# Mutating a helical minibinder against cytochrome c

A phenylalanine stands out on one helix of the target, cytochrome c from Alphaproteobacteria. Prolines and a tyrosine lie near it, while histidines, glutamines and arginines fill much of the remaining site. The binder is a 63-residue helical miniprotein.

Target sequence: MVGIALGAAALAGGWIWLRAKSSGIDYTDSAQVAQGKALYLTHCASCHGEQLQGEPDWQTRKPTGELPAPPHDSSGHTWHHPEQQLFAIIKHGMARFAPPGYKTAMPSFVGVMTDAEIRSVLAYIESTWPPEIHQRRAALDKR

Starting binder: MSFPEFLAKLKAKIKKMSLEEVQREYMAILGIIDNTPLSPQADEEAQLISLAYFEELEKRLNQ

The predicted pose of the binder on its target:
């Protein structure tokens, strides 16, 4: 992509390009994490728990057919999924990706949170995970 | 067959599926990931399979 330029402009262009390919989610960015925590408490905690612990019996469908809200901490399975899937599910809701008749209580947040706000929520959630989870996810995200 | 070869063949098969078939298979692989204890390698492979279905869903649903 970069031509034969070897000076500071080529290095800066390469750095900017690498930053542009990031997800925009940075669990080490304290400002993004703080914004994400506030948004999580406002929009997510009523179902997923203020301590990210999920609902009781979260692996068993309710009599009405939907799964309870799973944990977002290391005890759940949120960390098993790529960031792009997590982002899309929060933004569009689970029903968008499921066949007709699938029962879910996870809504769309289009018009409720901006893309940047959704990214901040994910940065907060990811900041709560222990280092070994981040190591496993780094291997997955290298695809 | 290697996993990359399997994944490439799977992606080709997914392109021929109806939208509803892709949705059902996506929910099925998520159910396996969420409810089955998997080794780290099996978990990574399952995530790549789920991503193959998800990417096709996004392509079709963003139209």
């Amino acid at each position: 992509m970069v031509g034969i330029a070897l000076g500071a402009a080529a290095l800066a262009g390469g750095w900017i390009w690498l930053r542009a390919k990031s997800s925009g989610i940075d669990y080490t960015d304290s400002a993004q994490v703080a914004q994400g925590k506030a948004l999580y408490l406002t929009h997510c905690a009523s179902c997923h728990g203020e301590q990210l612990q999920g609902e009781p019996d979260w692996q068993t469908r309710k009599p009405t057919g939907e799964l309870p809200a799973p944990p977002h901490d290391s005890s759940g399975h949120t960390w098993h999924h790529p960031e792009q899937q997590l982002f899309a599910i929060i933004k569009h809701g689970m029903a968008r990706f499921a066949p007709p008749g699938y029962k879910t209580a996870m809504p769309s947040f289009v018009g409720v949170m901006t893309d940047a706000e959704i990214r901040s929520v994910l940065a907060y959630i990811e900041s709560t995970w222990p280092p070994e989870i981040h190591q496993r996810r780094a291997a997955l995200d290298k695809r | 067959m290697s996993f990359p070869e399997f994944l490439a063949k799977l992606k080709a098969k997914i392109k021929k599926m109806s939208l509803e078939e892709v949705q059902r298979e996506y929910m099925a692989i998520l159910g396996i990931i969420d409810n089955t204890p998997l080794s780290p390698q099996a978990d990574e492979e399952a995530q790549l399979i789920s991503l193959a279905y998800f990417e096709e869903l996004e392509k079709r649903l963003n139209q």

All structures here are computed, and every reported gain, loss or lack of change is an estimate rather than a measurement.

At the start, the binder's second helix lies against target residues Phe97 to Pro100 and reaches His77, His80 and His81. Its third helix runs from the target's Arg136 past Gln84 and Gln85 to Arg96. Every mutation is in the binder, and each mutant is made from the running best and compared with it.

## Glutamate in place of Gln23, glutamine in place of Asp43 and Leu51, aspartate in place of Phe54

This mutant is expected to be a much weaker binder, and no reliable pose emerges. Binder Phe54 had rested against the target's Gln84, Gln85, Ala88 and Phe97, while Asp43 paired with target Arg136. Losing the ring or the salt bridge could be costly, but the mutations cannot be separated.

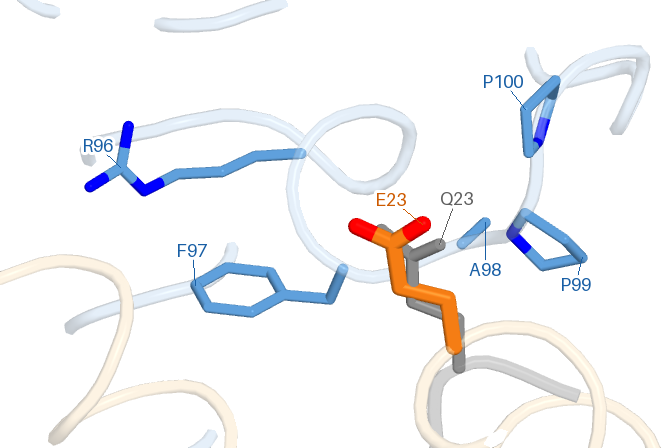
Glutamate in place of Gln23, overlaid on the earlier pose near target Arg96 to Pro100, with the old side chain gray, the new one orange and target residues blue. Throughout, dashed lines are the polar contacts of just the one model drawn; some don't hold up in repeat predictions, and the text doesn't count them.

## Phenylalanine in place of Leu51, methionine in place of Phe54

The pair is predicted to impair binding severely, again leaving the pose uncertain. Phenylalanine adds bulk where leucine met the target's polar Gln84, and flexible methionine may fill the space beside target Phe97 less well than a ring. The starting design stays.

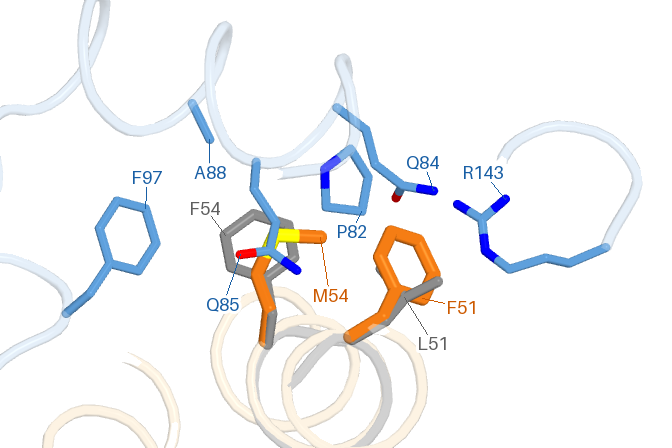
Phenylalanine in place of Leu51 and methionine in place of Phe54, overlaid on the earlier pose near target Gln84, Gln85 and Phe97.

## Isoleucine in place of Leu19, aspartate in place of Gly31, glutamate in place of Asp43, glutamine in place of Leu51

This mutant comes out far ahead in the prediction and becomes the running best. Where leucine only leaned on target Gln84, binder Gln51 hydrogen-bonds to Gln84 and Gln85, amide meeting amide. Glu43 keeps the hydrogen bond to target His80 and the salt bridge to Arg136, and positions 19 and 31 make no lasting contact. Gln51 is a plausible contributor, though it is not tested alone.

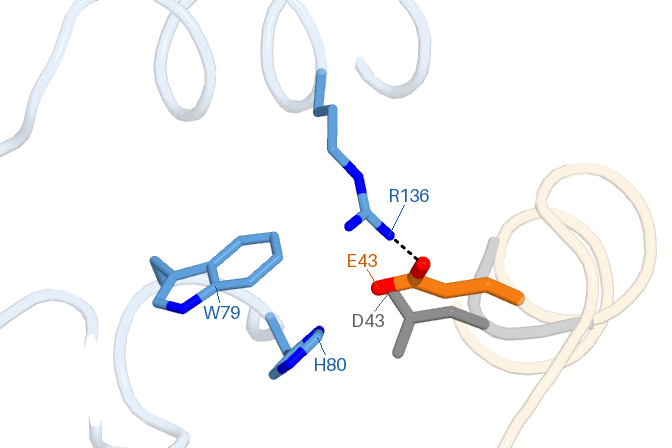
Glutamate in place of Asp43, with target Trp79, His80 and Arg136.

## Asparagine in place of Met27, tyrosine in place of Glu43

Predicted binding falls sharply, with no dependable pose. Binder Met27 had nestled among the target's Met94, Phe97, Ala98 and Tyr102, a greasy setting that probably suits a short amide poorly. Tyrosine also gives up the charge that paired with target Arg136.

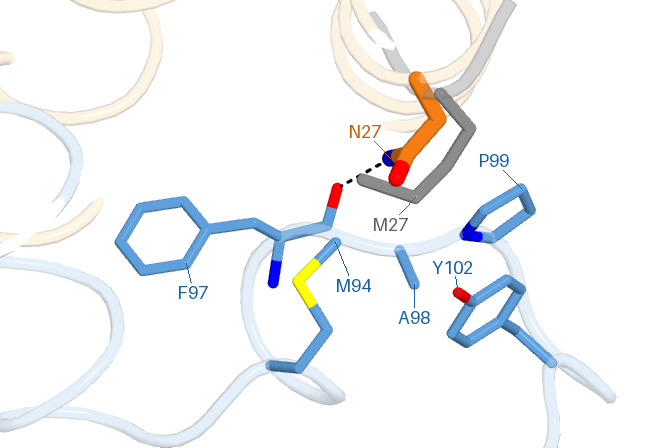
Asparagine in place of Met27, with target Met94, Phe97 and Tyr102.

## Tryptophan in place of Gln23 and Glu43, leucine in place of Gln47 and Ser50

A much weaker binder is expected, and its placement is unresolved. The old side chains hydrogen-bonded to the target's Arg96 and Ala98 backbone, His80 and Gln85. Their bulky or nonpolar replacements may leave those groups without partners.

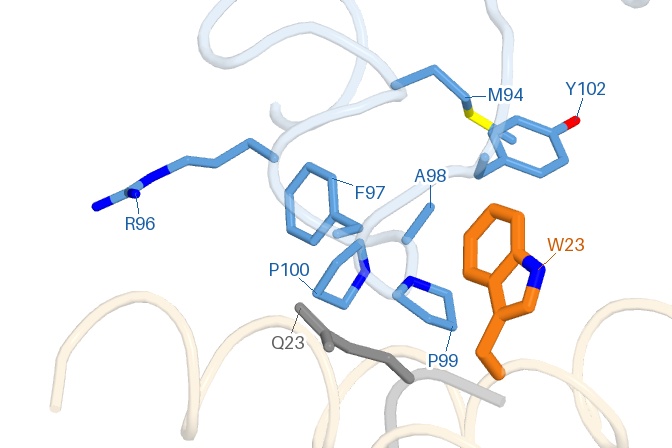
Tryptophan in place of Gln23, with target Arg96 to Pro100.

## Glutamine in place of Arg24, proline in place of Glu43, asparagine in place of Gln51, glycine in place of Leu61

These mutations are predicted to diminish binding. Binder Gln24 still touches target Pro99, but Pro43 loses His80 and Arg136, and the shorter Asn51 reaches Gln85 without Gln84. Gly61 gives up leucine's packing on target Arg96 and Phe97, so the cost may be spread along the third helix.

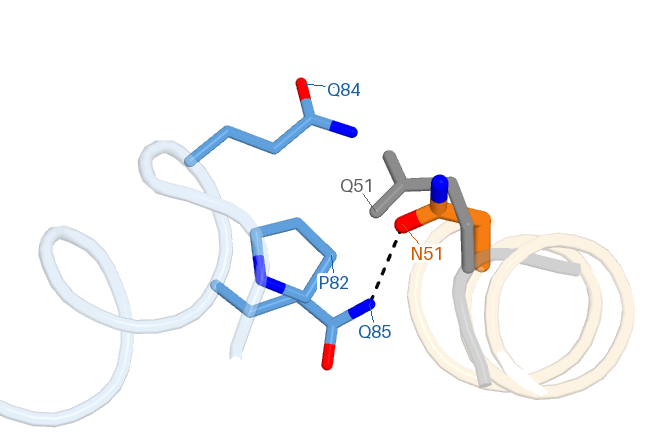
Asparagine in place of Gln51, with target Pro82, Gln84 and Gln85.

## Leucine in place of Gln47, tyrosine in place of Gln51

The mutant comes out far behind in the prediction. Binder Leu47 lies against target His80 and Leu140 but cannot bond to the His80 backbone. Tyr51 rests on target Pro82, abandoning the bonds to Gln84 and Gln85. Packing appears to be a poor substitute for hydrogen bonds here.

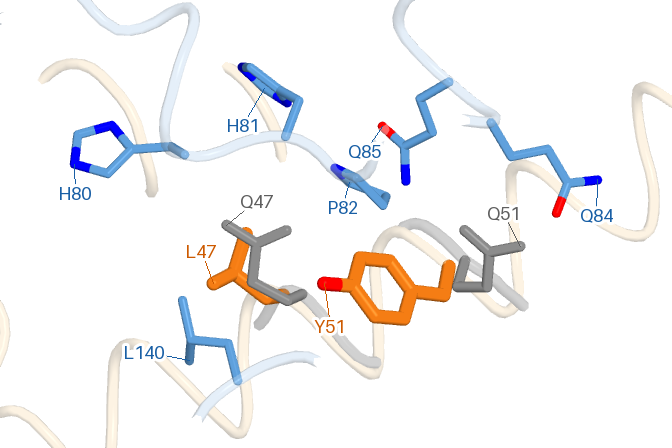
Leucine in place of Gln47 and tyrosine in place of Gln51, with target His80, Pro82, Gln84 and Gln85.

## Histidine in place of Asn35, lysine in place of Leu57

This pair is predicted to impair binding greatly. Binder position 35 only grazes target His77, before and after. Lys57 still meets target Phe97 and adds a bond to the Arg96 backbone, but binder Met27 and Leu61 lose contact with Phe97. A charge may disturb the nonpolar cluster around that ring.

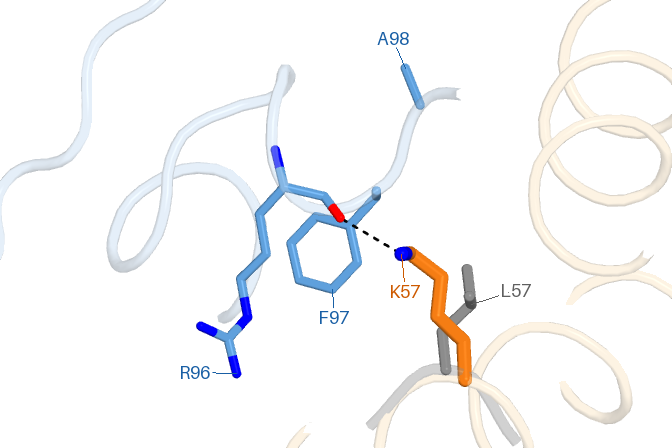
Lysine in place of Leu57, with target Arg96, Phe97 and Ala98.

## Aspartate in place of Glu44 and Glu45

This mutant is expected to be a stronger binder, and both aspartates are carried forward. Binder Glu44 had paired with target Arg143, while Glu45 made no stable contact. Now Asp44 pairs with Arg136 and Asp45 with Arg143, and binder Leu48 settles on target Leu140. The shorter acids seem better placed for the arginines, although Glu43 loses its bond to target His80.

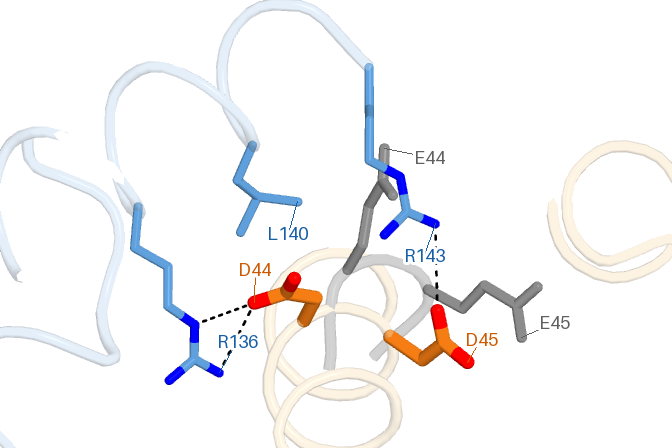
Aspartate in place of Glu44 and Glu45, with target Arg136, Leu140 and Arg143.

## Glycine in place of Tyr26, serine in place of Asn35

The changes are predicted to diminish binding sharply. Binder Tyr26 had both hydrogen-bonded to target Gln85 and packed against Phe97. Glycine does neither and may also loosen the helix. Ser35 drops the bond that asparagine makes to target Gln59 in the running best.

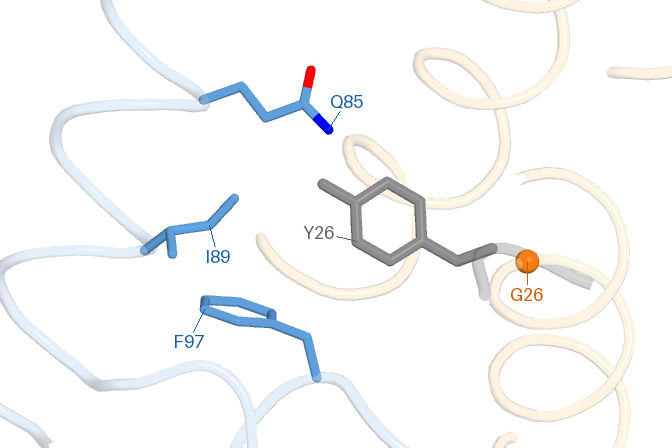
Glycine in place of Tyr26, with target Gln85, Ile89 and Phe97.

## Tryptophan in place of Tyr26, asparagine in place of Asp44 and Gln51, arginine in place of Gln47

Here the prediction puts the mutant behind. Binder Trp26 keeps the bond to target Gln85 and reaches Ile89 and Met94, and Arg47 still bonds to the His80 backbone. However, neutral Asn44 loses the salt bridge to target Arg136 and Asn51 no longer bonds to Gln84, which may outweigh the added packing.

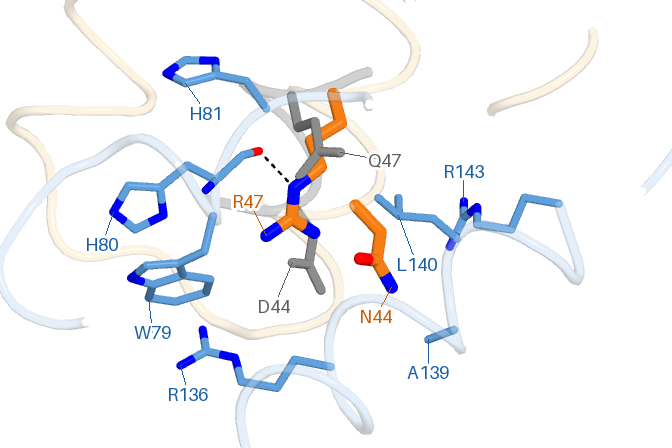
Arginine in place of Gln47 and asparagine in place of Asp44, with target His80, Arg136 and Leu140.

## Asparagine in place of Asp34, aspartate in place of Ser50

A weaker binder is expected. Binder Asp34 had engaged the target's His77, His81 and Gln59, whereas asparagine holds only Gln59. Asp50 preserves serine's bond to target Gln85, so the lost histidine contacts are a possible cause.

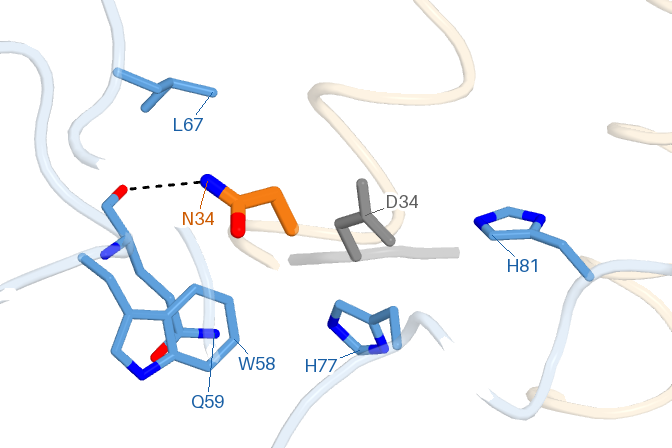
Asparagine in place of Asp34, with target Gln59, His77 and His81.

## Tryptophan in place of Met27, glycine in place of Gln47

The prediction leaves this mutant far behind. Binder Trp27 retains methionine's partners and adds target Pro99, but Gly47 loses His80, Pro82 and Leu140. The emptied position is the more visible problem, though tryptophan could also be too large.

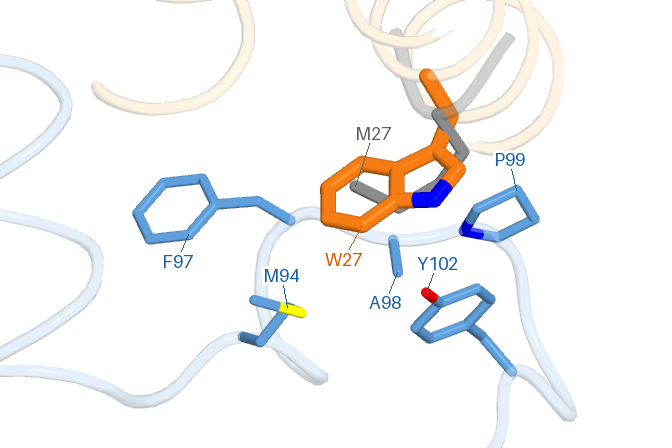
Tryptophan in place of Met27, with target Met94, Phe97, Pro99 and Tyr102.

## Histidine in place of Ile33, aspartate in place of Gln41, glutamate in place of Gln51, tryptophan in place of Phe54

Together these are predicted to impair binding severely. Binder His33 bonds to target His80 but leaves His81, and position 41 loses a marginal contact with Arg143. Glu51, lacking an amide's hydrogen-bond donor, merely touches target Pro82 instead of bonding to Gln84 and Gln85. Trp54 also loses Gln84.

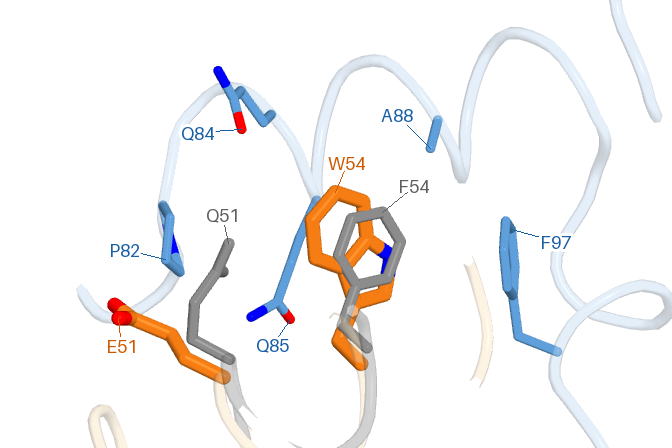
Tryptophan in place of Phe54 and glutamate in place of Gln51, with target Pro82, Gln84, Gln85 and Phe97.

## Tyrosine in place of Phe3 and Phe54, glutamate in place of Asp34, aspartate in place of Ser50

This mutant is expected to be a far weaker binder. Binder Tyr54 adds a bond to the target's Gln84 backbone, and Asp50 adds one to His81. Meanwhile Glu34 loses its hydrogen bonds to target His77 and His81, and position 3 stops brushing Arg143. These mixed changes do not clearly explain so large a drop.

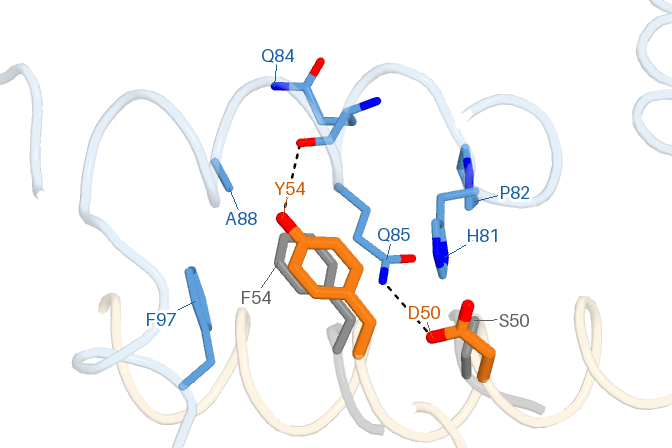
Tyrosine in place of Phe54 and aspartate in place of Ser50, with target His81, Gln84, Gln85 and Phe97.

## Threonine in place of Tyr26, asparagine in place of Asp34

Binding is predicted to diminish greatly. Binder Thr26 seems too short to reach target Gln85 or Phe97, and Asn34 again keeps Gln59 while losing the histidines. Gln23 and Met27 of the binder also slip off Phe97.

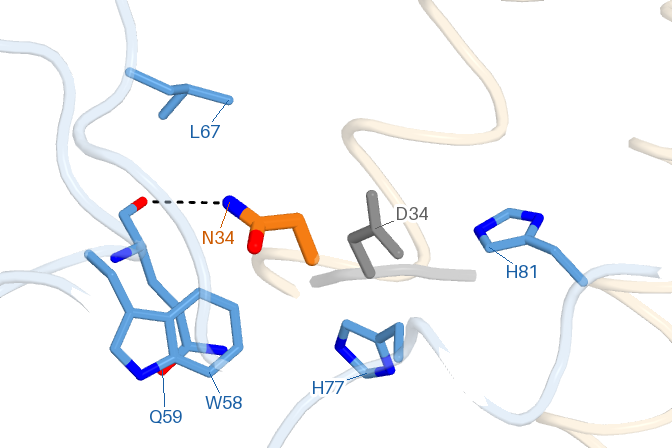
Asparagine in place of Asp34, with target Gln59, His77 and His81.

## Serine in place of Phe3, alanine in place of Glu58

The mutant comes out behind in the prediction. Alanine removes binder Glu58's hydrogen bond to target Gln84, and Asp45 loses its salt bridge to Arg143. Binder Phe3 had hardly met the target, so any effect of serine may act through the binder's own fold.

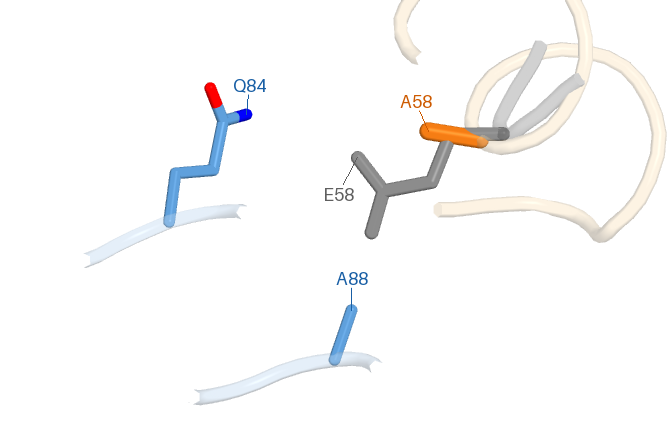
Alanine in place of Glu58, with target Gln84 and Ala88.

## Phenylalanine in place of Met27, aspartate in place of Glu43

This pair is predicted to boost binding and is kept. Binder Phe27 holds the target's Met94, Phe97, Ala98 and Tyr102 and adds Pro99, a natural setting for an aromatic ring. Asp43, the starting residue, regains the hydrogen bond to target His80 and keeps the Arg136 salt bridge. Either mutation could account for the gain.

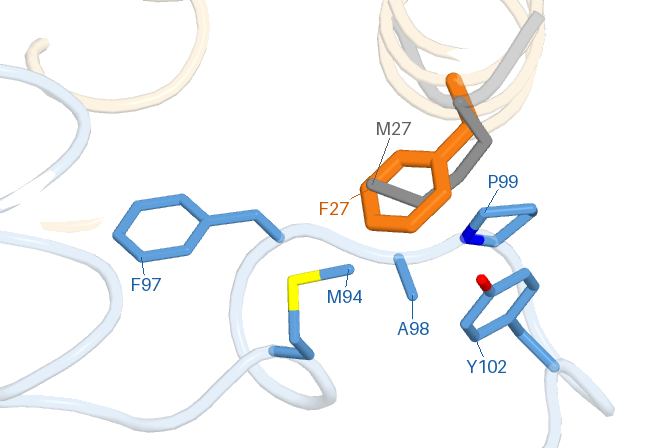
Phenylalanine in place of Met27, with target Met94, Phe97, Pro99 and Tyr102.

## The resulting design

That last mutant is the overall best, far ahead of the start in the prediction and with a confidently modelled interface. Its changes from the start are Ile19, Phe27, Asp31, Asp44, Asp45 and Gln51.

Final binder: MSFPEFLAKLKAKIKKMSIEEVQREYFAILDIIDNTPLSPQADDDAQLISQAYFEELEKRLNQ

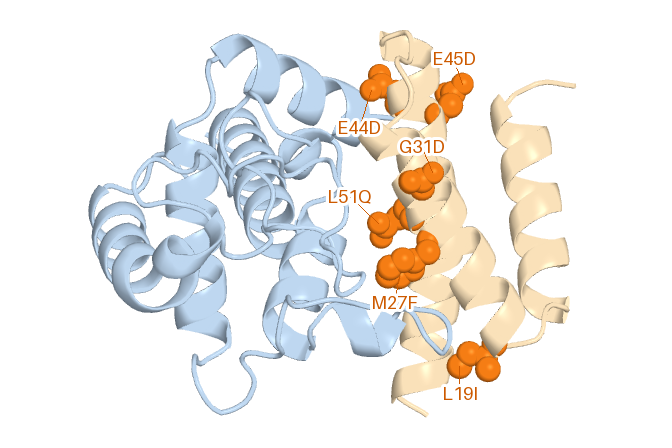
The final complex, with the target pale blue, the binder pale orange and side chains that differ from the start as orange spheres.

## What this target wants

Around target Phe97, the predictions favor aromatic and nonpolar side chains: the binder's Tyr26, Phe27, Phe54, Leu57 and Leu61. In the polar middle they favor hydrogen-bond partners of suitable length, with binder Gln47 at the His80 backbone, Gln51 at Gln84 and Gln85, Ser50 at Gln85, Glu58 at Gln84, and Asp34 at His77 and His81. Facing target Arg136 and Arg143, they favor aspartates at binder positions 43 to 45.

Because the mutations came in groups, these preferences are inferences. The predictions argue against shrinking binder Tyr26, putting charges at 54 or 57, trading the central glutamines for greasy side chains, and removing the acids that face the target's arginines.